The surface this nanobody covers on the ATP-cone domain of NrdR, a transcriptional repressor from Yersinia enterocolitica, is part greasy and part charged. Helices supply hydrophobic patches bordered by lysine and arginine, while a neighboring strand and its loops carry a mix of acidic and basic side chains.

The target sequence: PRVIKSDDVREPFNEEKLRRGMLKALEKRPVSSDDVETAISHIKSQLRATGEREVPTKMVGNLVMEALKRLDKVAYIRFASVYRSFEDIRE

The starting nanobody: QLQLVESGGGLVQAGGSLRLSCTASGSDYDMGWFRQGPGKEREFVAYITLSGSSTYYADSVKGRFTISRDNAKNTLYLQMNSLKSEDTAVYYCAAEPPYIIGGDKVWGKGTRVTVSS

Backbone model:
């Protein structure tokens, strides 16, 4: 399976984690499950197209944010704010 | 802010068992265990979602290690059975926002596990 890497660690790519994140951001938004699954398939295709076995977490995050921006701007904002809030509690 | 404190490490003979604990100063995170063996990079061991509904394991530990959590106590556990010398490492508790793929984590300071033959 494809590996995600960051400054800290390598860990396996987890499609279910990706799906959970997108669905949480899209909670109560007018976006069909078919559109979400199509977006996930597109993200996976974009990752495959790199030809790399290891991809940076930043790349995956950017692909998710671009997908959410196309699907629903409120969901995009929610997703981005999770990072900001988590950074605050780390400090 | 968020702090993670591991405990339960020690010296154990091959074939033995240990249970690691990690107490978090806050709630609402996906959590996992990573380890760093001598001369190696830190590697994934196990992961559990906030709800506890899903767990994932590195192939090298499947069937031997069990991750669990008690959200009432903000505590993460790793039950390690059938320990091998290659399990010798510093074990780190990690937390991250639910719903986010990988990325920067909050880390504990680690607890040392030494498996002797």
């Amino acid at each position: 399976p494809r590996v995600i890497k960051s400054d800290d660690v390598r860990e396996p790519f987890n499609e279910e984690k990706l799906r959970r994140g997108m669905l949480k951001a899209l909670e109560k938004r007018p976006v069909s499950s078919d559109d979400v699954e199509t977006a996930i398939s597109h993200i996976k295709s974009q990752l495959r197209a790199t030809g790399e076995r290891e991809v940076p977490t930043k790349m995956v995050g950017n692909l998710v944010m671009e997908a959410l921006k196309r699907l629903d701007k409120v969901a995009y904002i929610r997703f981005a704010s999770v990072y900001r809030s988590f950074e605050d509690i780390r400090e | 802010q968020l702090q993670l404190v591991e405990s339960g490490g020690g010296l154990v003979q091959a074939g033995g068992s240990l249970r690691l604990s990690c107490t978090a100063s806050g709630s609402d995170y996906d959590m996992g265990w990573f380890r760093q063996g001598p001369g190696k990079e830190r590697e994934f061991v196990a992961y559990i979602t906030l709800s506890g509904s899903s767990t994932y394991y590195a192939d090298s530990v499947k069937g031997r290690f069990t991750i669990s959590r008690d959200n009432a106590k903000n505590t993460l556990y790793l039950q390690m059975n059938s320990l091998k010398s290659e399990d010798t490492a510093v074990y780190y508790c990690a937390a991250e926002p639910p719903y986010i793929i990988g990325g920067d984590k909050v880390w504990g300071k680690g607890t040392r596990v030494t498996v002797s033959s």

Residues are numbered sequentially along each chain, without an antibody scheme. All structures and binding effects here are computed predictions, and none was measured at the bench.

The starting design, our first lead, lays P97, Y99, I100 and I101 of its long third binding loop against the target's helices. Around them, binder D30, E41, E96 and K105 form salt bridges with target R20, R10, K17 and E11, respectively.

## Y99→F and I100→M

Will the target be bound less tightly after Y99→F and I100→M? No, about equally tightly in the prediction, so the lead stays. Without its hydroxyl, the binder's ring leaves target R20, keeps G21 and K24, and reaches A25, R78, F79 and V82. Methionine keeps target Y83 but trades F79 and V82 for F86. The pair may simply share out much the same hydrophobic surface differently.

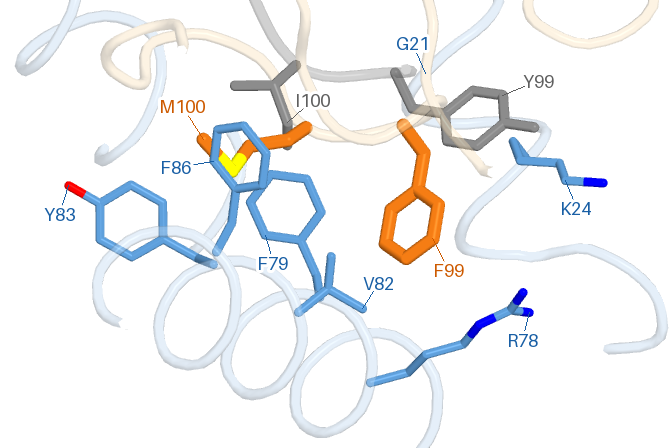
Y99→F and I100→M, with old side chains in gray, new ones in orange, and target residues including K24, F79 and Y83 in blue. Dashes in these pictures mark polar contacts in a single prediction; some don't hold up in repeat predictions, and the text doesn't count them.

## P97→V

Does P97→V undermine what the current lead already does well? Yes, predicted binding weakens. The binder's proline rests against target V82 and F86, whereas valine reaches only F86. Proline also restricts the backbone, so the cost could lie in either packing or loop shape.

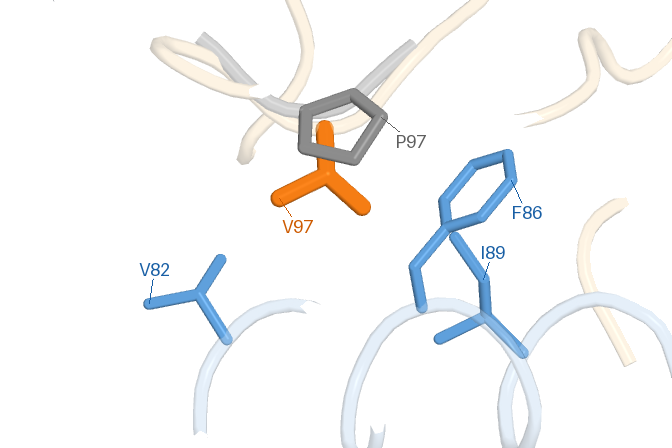
P97→V beside target V82, F86 and I89.

## Y47→D

Is Y47→D something I'd regret ordering? Not really; modelled binding is about unchanged, and the lead stands. Tyrosine leans on target K17 and hydrogen-bonds to R20. Aspartate instead forms a salt bridge with target K17 but sits near the negative E11, so gains and losses plausibly cancel.

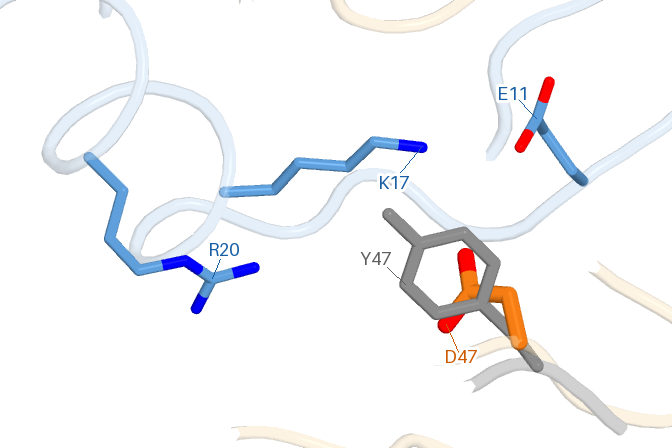
Y47→D with target E11, K17 and R20.

## V106→Y

Does V106→Y strengthen binding to the target? No, predicted binding stays about the same, and valine remains. It touches target F86 and R90, while the bulkier tyrosine only grazes F86. That packing may matter little, or new contacts elsewhere, including a salt bridge from binder D30 to target K17, may compensate.

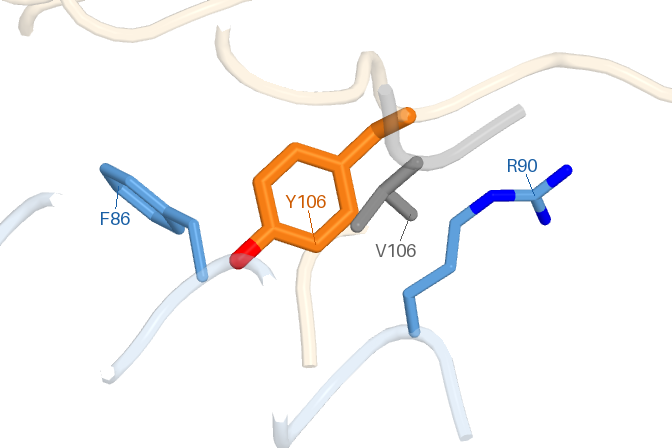
V106→Y near target F86 and R90.

## Y99→E and G102→R

Will the grip loosen after Y99→E and G102→R? No, it is computed to be about as tight, leaving the lead in place. Glutamate keeps tyrosine's contact with target K24 but loses R20 and G21. Where glycine made little contact, arginine reaches target K58 and G61 and hydrogen-bonds with T57 and Y83. Repulsion from target K58 may offset some of that gain.

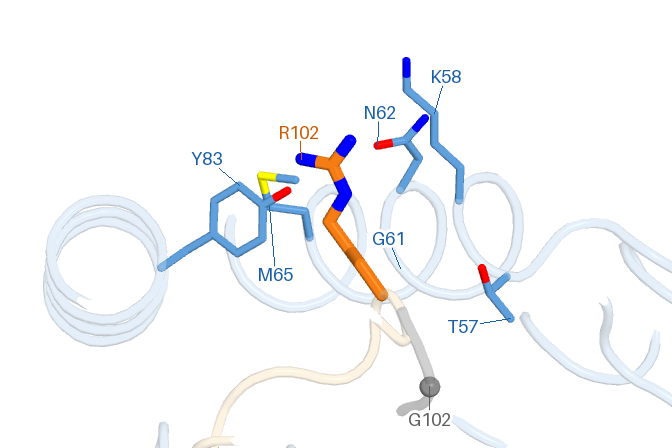
G102→R, with the old binder laid onto the new pose, near target T57, K58, G61 and Y83.

## I100→N and K105→Y

Do I100→N and K105→Y undermine the current lead? No, the variant keeps pace in the prediction without replacing it. Polar asparagine retains target Y83 but gives up isoleucine's contacts with F79 and V82. Tyrosine turns lysine's salt bridge with target E11 into a hydrogen bond and touches K5. The whole binder shifts too, making either substitution hard to judge.

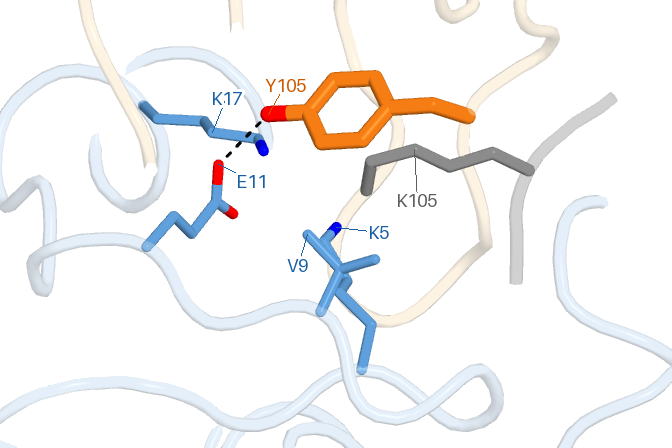
K105→Y among target K5, V9, E11 and K17.

## P97→H and I101→M

Would I regret ordering P97→H with I101→M? No, predicted binding improves, and this becomes the current lead. Histidine preserves proline's contacts with target V82 and F86 and adds a backbone hydrogen bond with K17. Methionine keeps isoleucine's target partners I4, K17, L18 and V60, and extends to F13 and N14. Its flexible, unbranched chain may fit this pocket better, though the two substitutions' contributions cannot be separated.

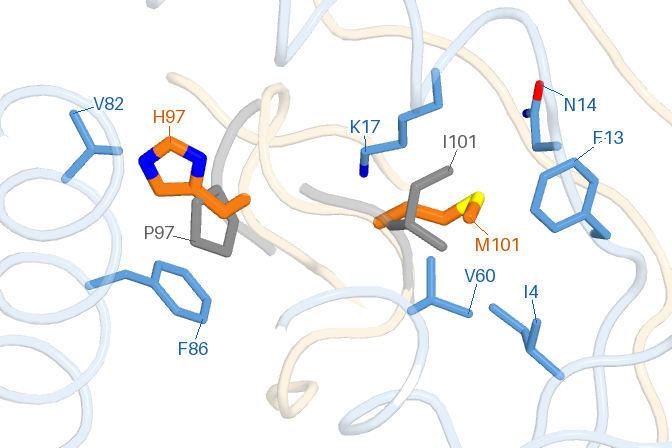
P97→H and I101→M with target I4, F13, N14, K17, V60, V82 and F86.

## T49→S

Does T49→S strengthen binding? Yes, predicted binding is far stronger, and serine joins the lead. Both threonine and serine merely brush target R20. Nearby, binder Y47 switches its hydrogen bond from target K17 to R20, so removing a methyl group may let neighbors settle differently. The contacts do not explain a gain this large.

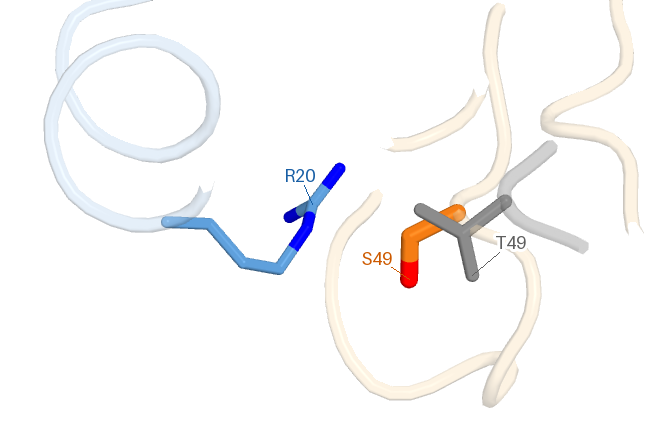
T49→S next to target R20.

## Y99→F and K105→R

Will the target be held less tightly after Y99→F and K105→R? Yes, far less tightly, the model predicts. Phenylalanine keeps tyrosine's contacts with target R20, G21 and K24. Arginine still pairs with target E11 and adds D7, but leaves V9 and approaches the positive K5. Binder M101 also loses target I4. Conserving the charge is apparently not enough to keep the loop seated.

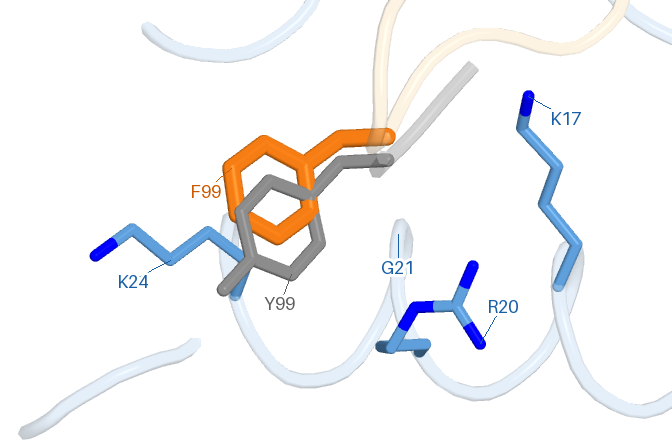
Y99→F against target K17, R20, G21 and K24.

## Y99→F and K105→Y

Does pairing Y99→F with K105→Y undercut the current lead? Yes, computed binding is weaker. Phenylalanine loses target R20, while the new tyrosine exchanges lysine's salt bridge to target E11 for a hydrogen bond and moves from V9 to K5. Binder M101 loses target I4 and F13. Both substitutions appeared in harmless pairs earlier, so context seems to matter.

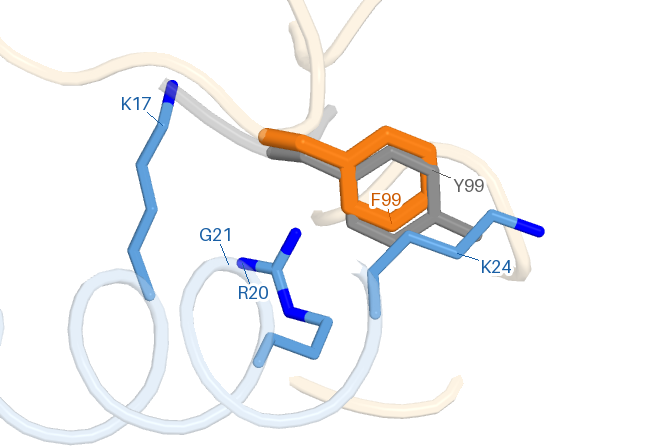
Y99→F with target K17, R20, G21 and K24.

## H97→F and K105→A

Are H97→F and K105→A an order I'd regret? Probably; predicted binding gets much worse. Phenylalanine keeps the backbone hydrogen bond with target K17 but loses histidine's packing against V82 and F86. Alanine, short and uncharged, cannot replace lysine at target V9 and E11. The binder also shifts position, and either substitution could be responsible.

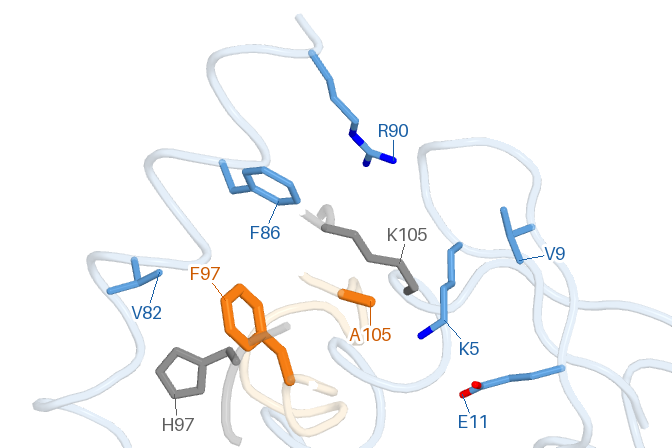
H97→F and K105→A with target residues including V9, E11, V82 and F86.

## E96→Q and K105→Q

Do E96→Q and K105→Q strengthen binding? No, it is expected to be far weaker. In the lead, binder E96 pairs with target K17, and binder K105 with target E11. Neutral glutamines cannot form those salt bridges, a plausible reason for the drop. The model cannot place this variant reliably, so its contacts are unknown.

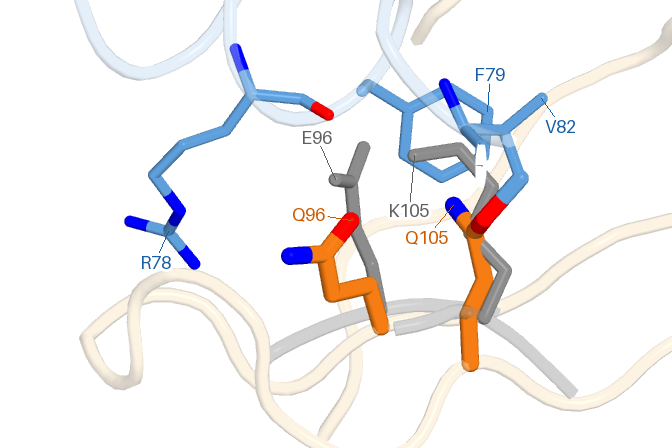
E96→Q and K105→Q, with the old binder laid onto the new pose and target R78, F79 and V82 drawn.

## Y99→W

Will the target be bound less tightly after Y99→W? No, modelled binding is about as tight, and the lead keeps tyrosine. Tryptophan holds on to target K24 but trades R20 and G21 for A25, R78, F79 and V82. This stretch of surface seems to offer a ring more than one comparable resting place.

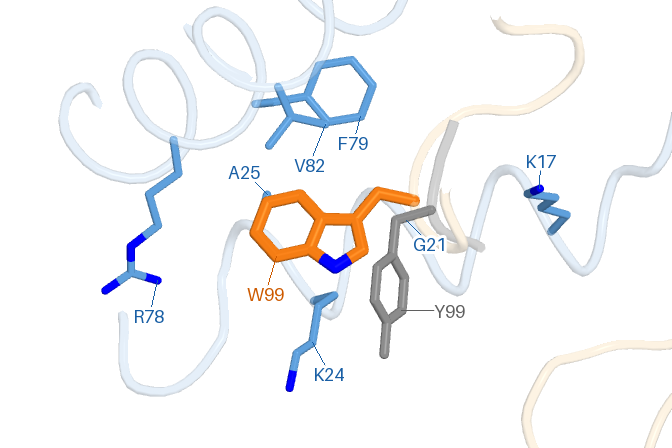
Y99→W among target residues including K24, A25, R78, F79 and V82.

## Y99→F and G102→A

Do Y99→F and G102→A undermine what the lead does well? Yes, predicted binding falls. Phenylalanine touches the same target residues as tyrosine. Alanine keeps glycine's backbone hydrogen bond with target T57 and adds contacts with I4 and E11, while binder M101 loses target I4. The extra methyl may compete with methionine for room, though the missing hydroxyl could also contribute.

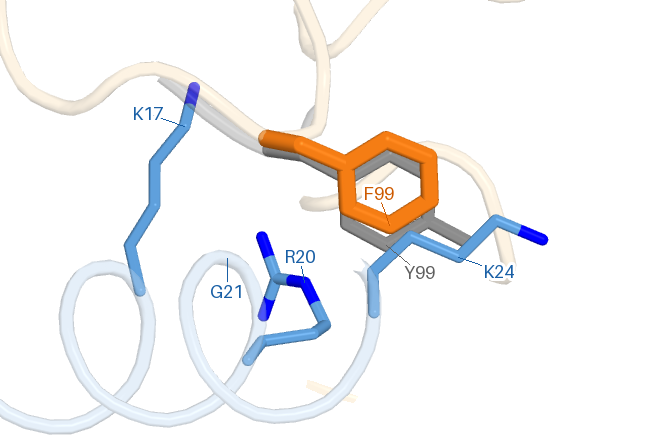
Y99→F beside target K17, R20, G21 and K24.

## Y56→N and E96→W

Would I be sorry to have ordered Y56→N with E96→W? Probably; computed binding is far worse. The lead's Y56 lies against target N14, and its E96 pairs with target K17. Asparagine offers less packing surface, and tryptophan puts bulk where a charge was. With no trustworthy placement for the variant, those explanations remain guesses.

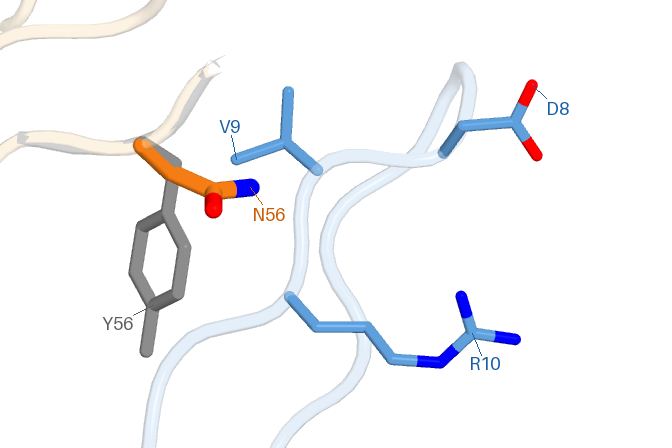
Y56→N, with the old binder laid onto the new pose and target D8, V9 and R10 drawn.

## K105→W

Does K105→W alone strengthen binding? No, predicted binding becomes far weaker. Lysine lies along target V9 and pairs with E11. Tryptophan touches target K5 and hydrogen-bonds to E11, but cannot complement its charge. Binder M101 also loses target I4 and N14, suggesting that the disturbance spreads along the loop.

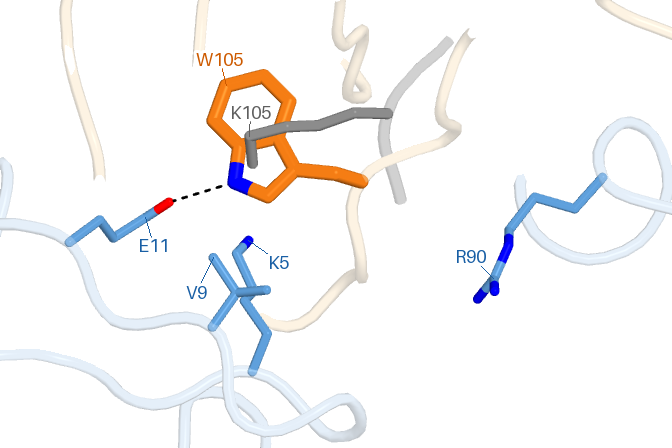
K105→W with target K5, V9, E11 and R90.

## I100→M and K105→I

Will the hold on the target slacken after I100→M and K105→I? Yes, by a wide margin in the prediction. Methionine retains isoleucine's contacts with target F79, V82 and Y83. At binder position 105, isoleucine gives up target V9 and E11 for K5 and a backbone hydrogen bond with R90. Losing lysine is the likelier culprit, although this pair cannot prove it.

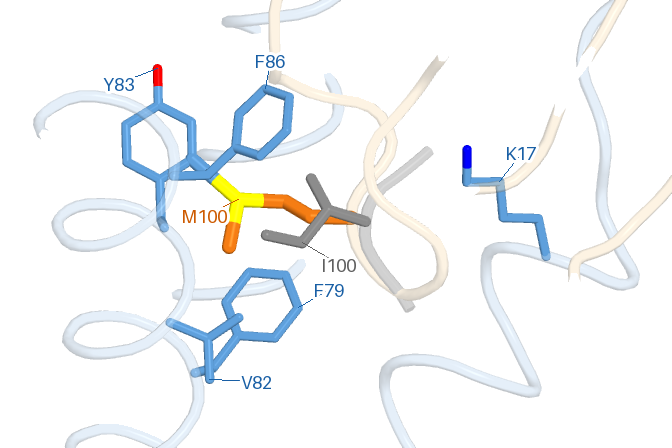
I100→M near target K17, F79, V82, Y83 and F86.

## K105→N

Does K105→N undermine the current lead? Yes, modelled binding drops sharply. Asparagine hydrogen-bonds to target K5 but loses lysine's contacts with V9 and E11, and binder M101 again parts from target I4. Since a small polar residue fails as a large aromatic one does, lysine's combination of reach and charge probably matters.

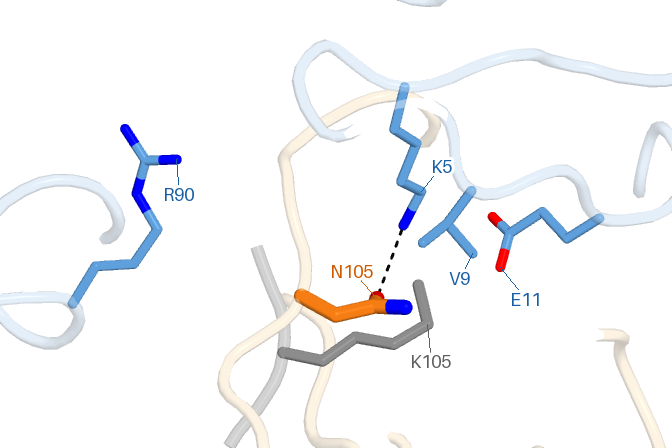
K105→N among target K5, V9, E11 and R90.

## P98→K and D104→R

Is P98→K with D104→R something I'd regret ordering? No, predicted binding improves, and both join the lead. Lysine keeps proline's backbone hydrogen bond with target R20. Arginine exchanges aspartate's contact with target R90 for a backbone hydrogen bond with E87. Positive charge may suit the area around target E87 and D88, but no new salt bridge appears, and neither substitution can be credited alone.

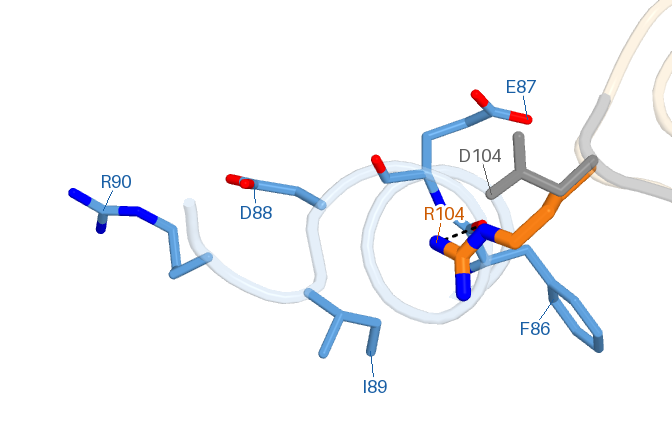
D104→R beside target F86, E87, D88, I89 and R90.

## What this target wants

The best design overall carries T49→S, P97→H, P98→K, I101→M and D104→R, and is predicted to bind far better than the start.

Its sequence: QLQLVESGGGLVQAGGSLRLSCTASGSDYDMGWFRQGPGKEREFVAYISLSGSSTYYADSVKGRFTISRDNAKNTLYLQMNSLKSEDTAVYYCAAEHKYIMGGRKVWGKGTRVTVSS

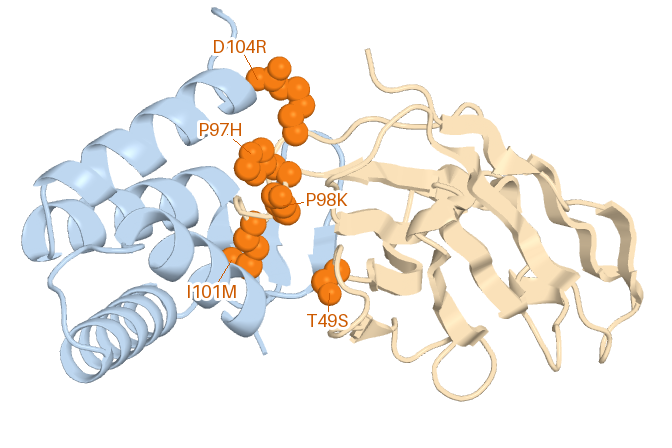
The whole final complex, with the target in pale blue, the binder in pale orange, and side chains that differ from the start as orange spheres.

The predictions favor a binding loop with a hydrophobic center. Binder M101 fits among target I4, F13, L18 and V60, while binder H97 and I100 together cover target V82, Y83 and F86. Binder position 99 is more forgiving, with tyrosine and tryptophan faring alike. Small serine is strongly preferred to threonine at binder position 49, and K98 and R104 are favored as a pair.

Around that center, the predictions favor complementary charges: binder D30 and E96 facing target K17, binder D30 also meeting target R20, binder E41 facing target R10, and binder K105 facing target E11. The evidence is clearest for that lysine. Once the binder has S49, H97 and M101, every variant replacing it is predicted to bind worse, even one with arginine.

The models also argue against valine at binder position 97 and, from paired substitutions only, against replacing E96 or putting phenylalanine at 97. Several weaker variants pull binder M101 away from target I4 while gaining contacts elsewhere, so an added contact is worth weighing against whatever it displaces.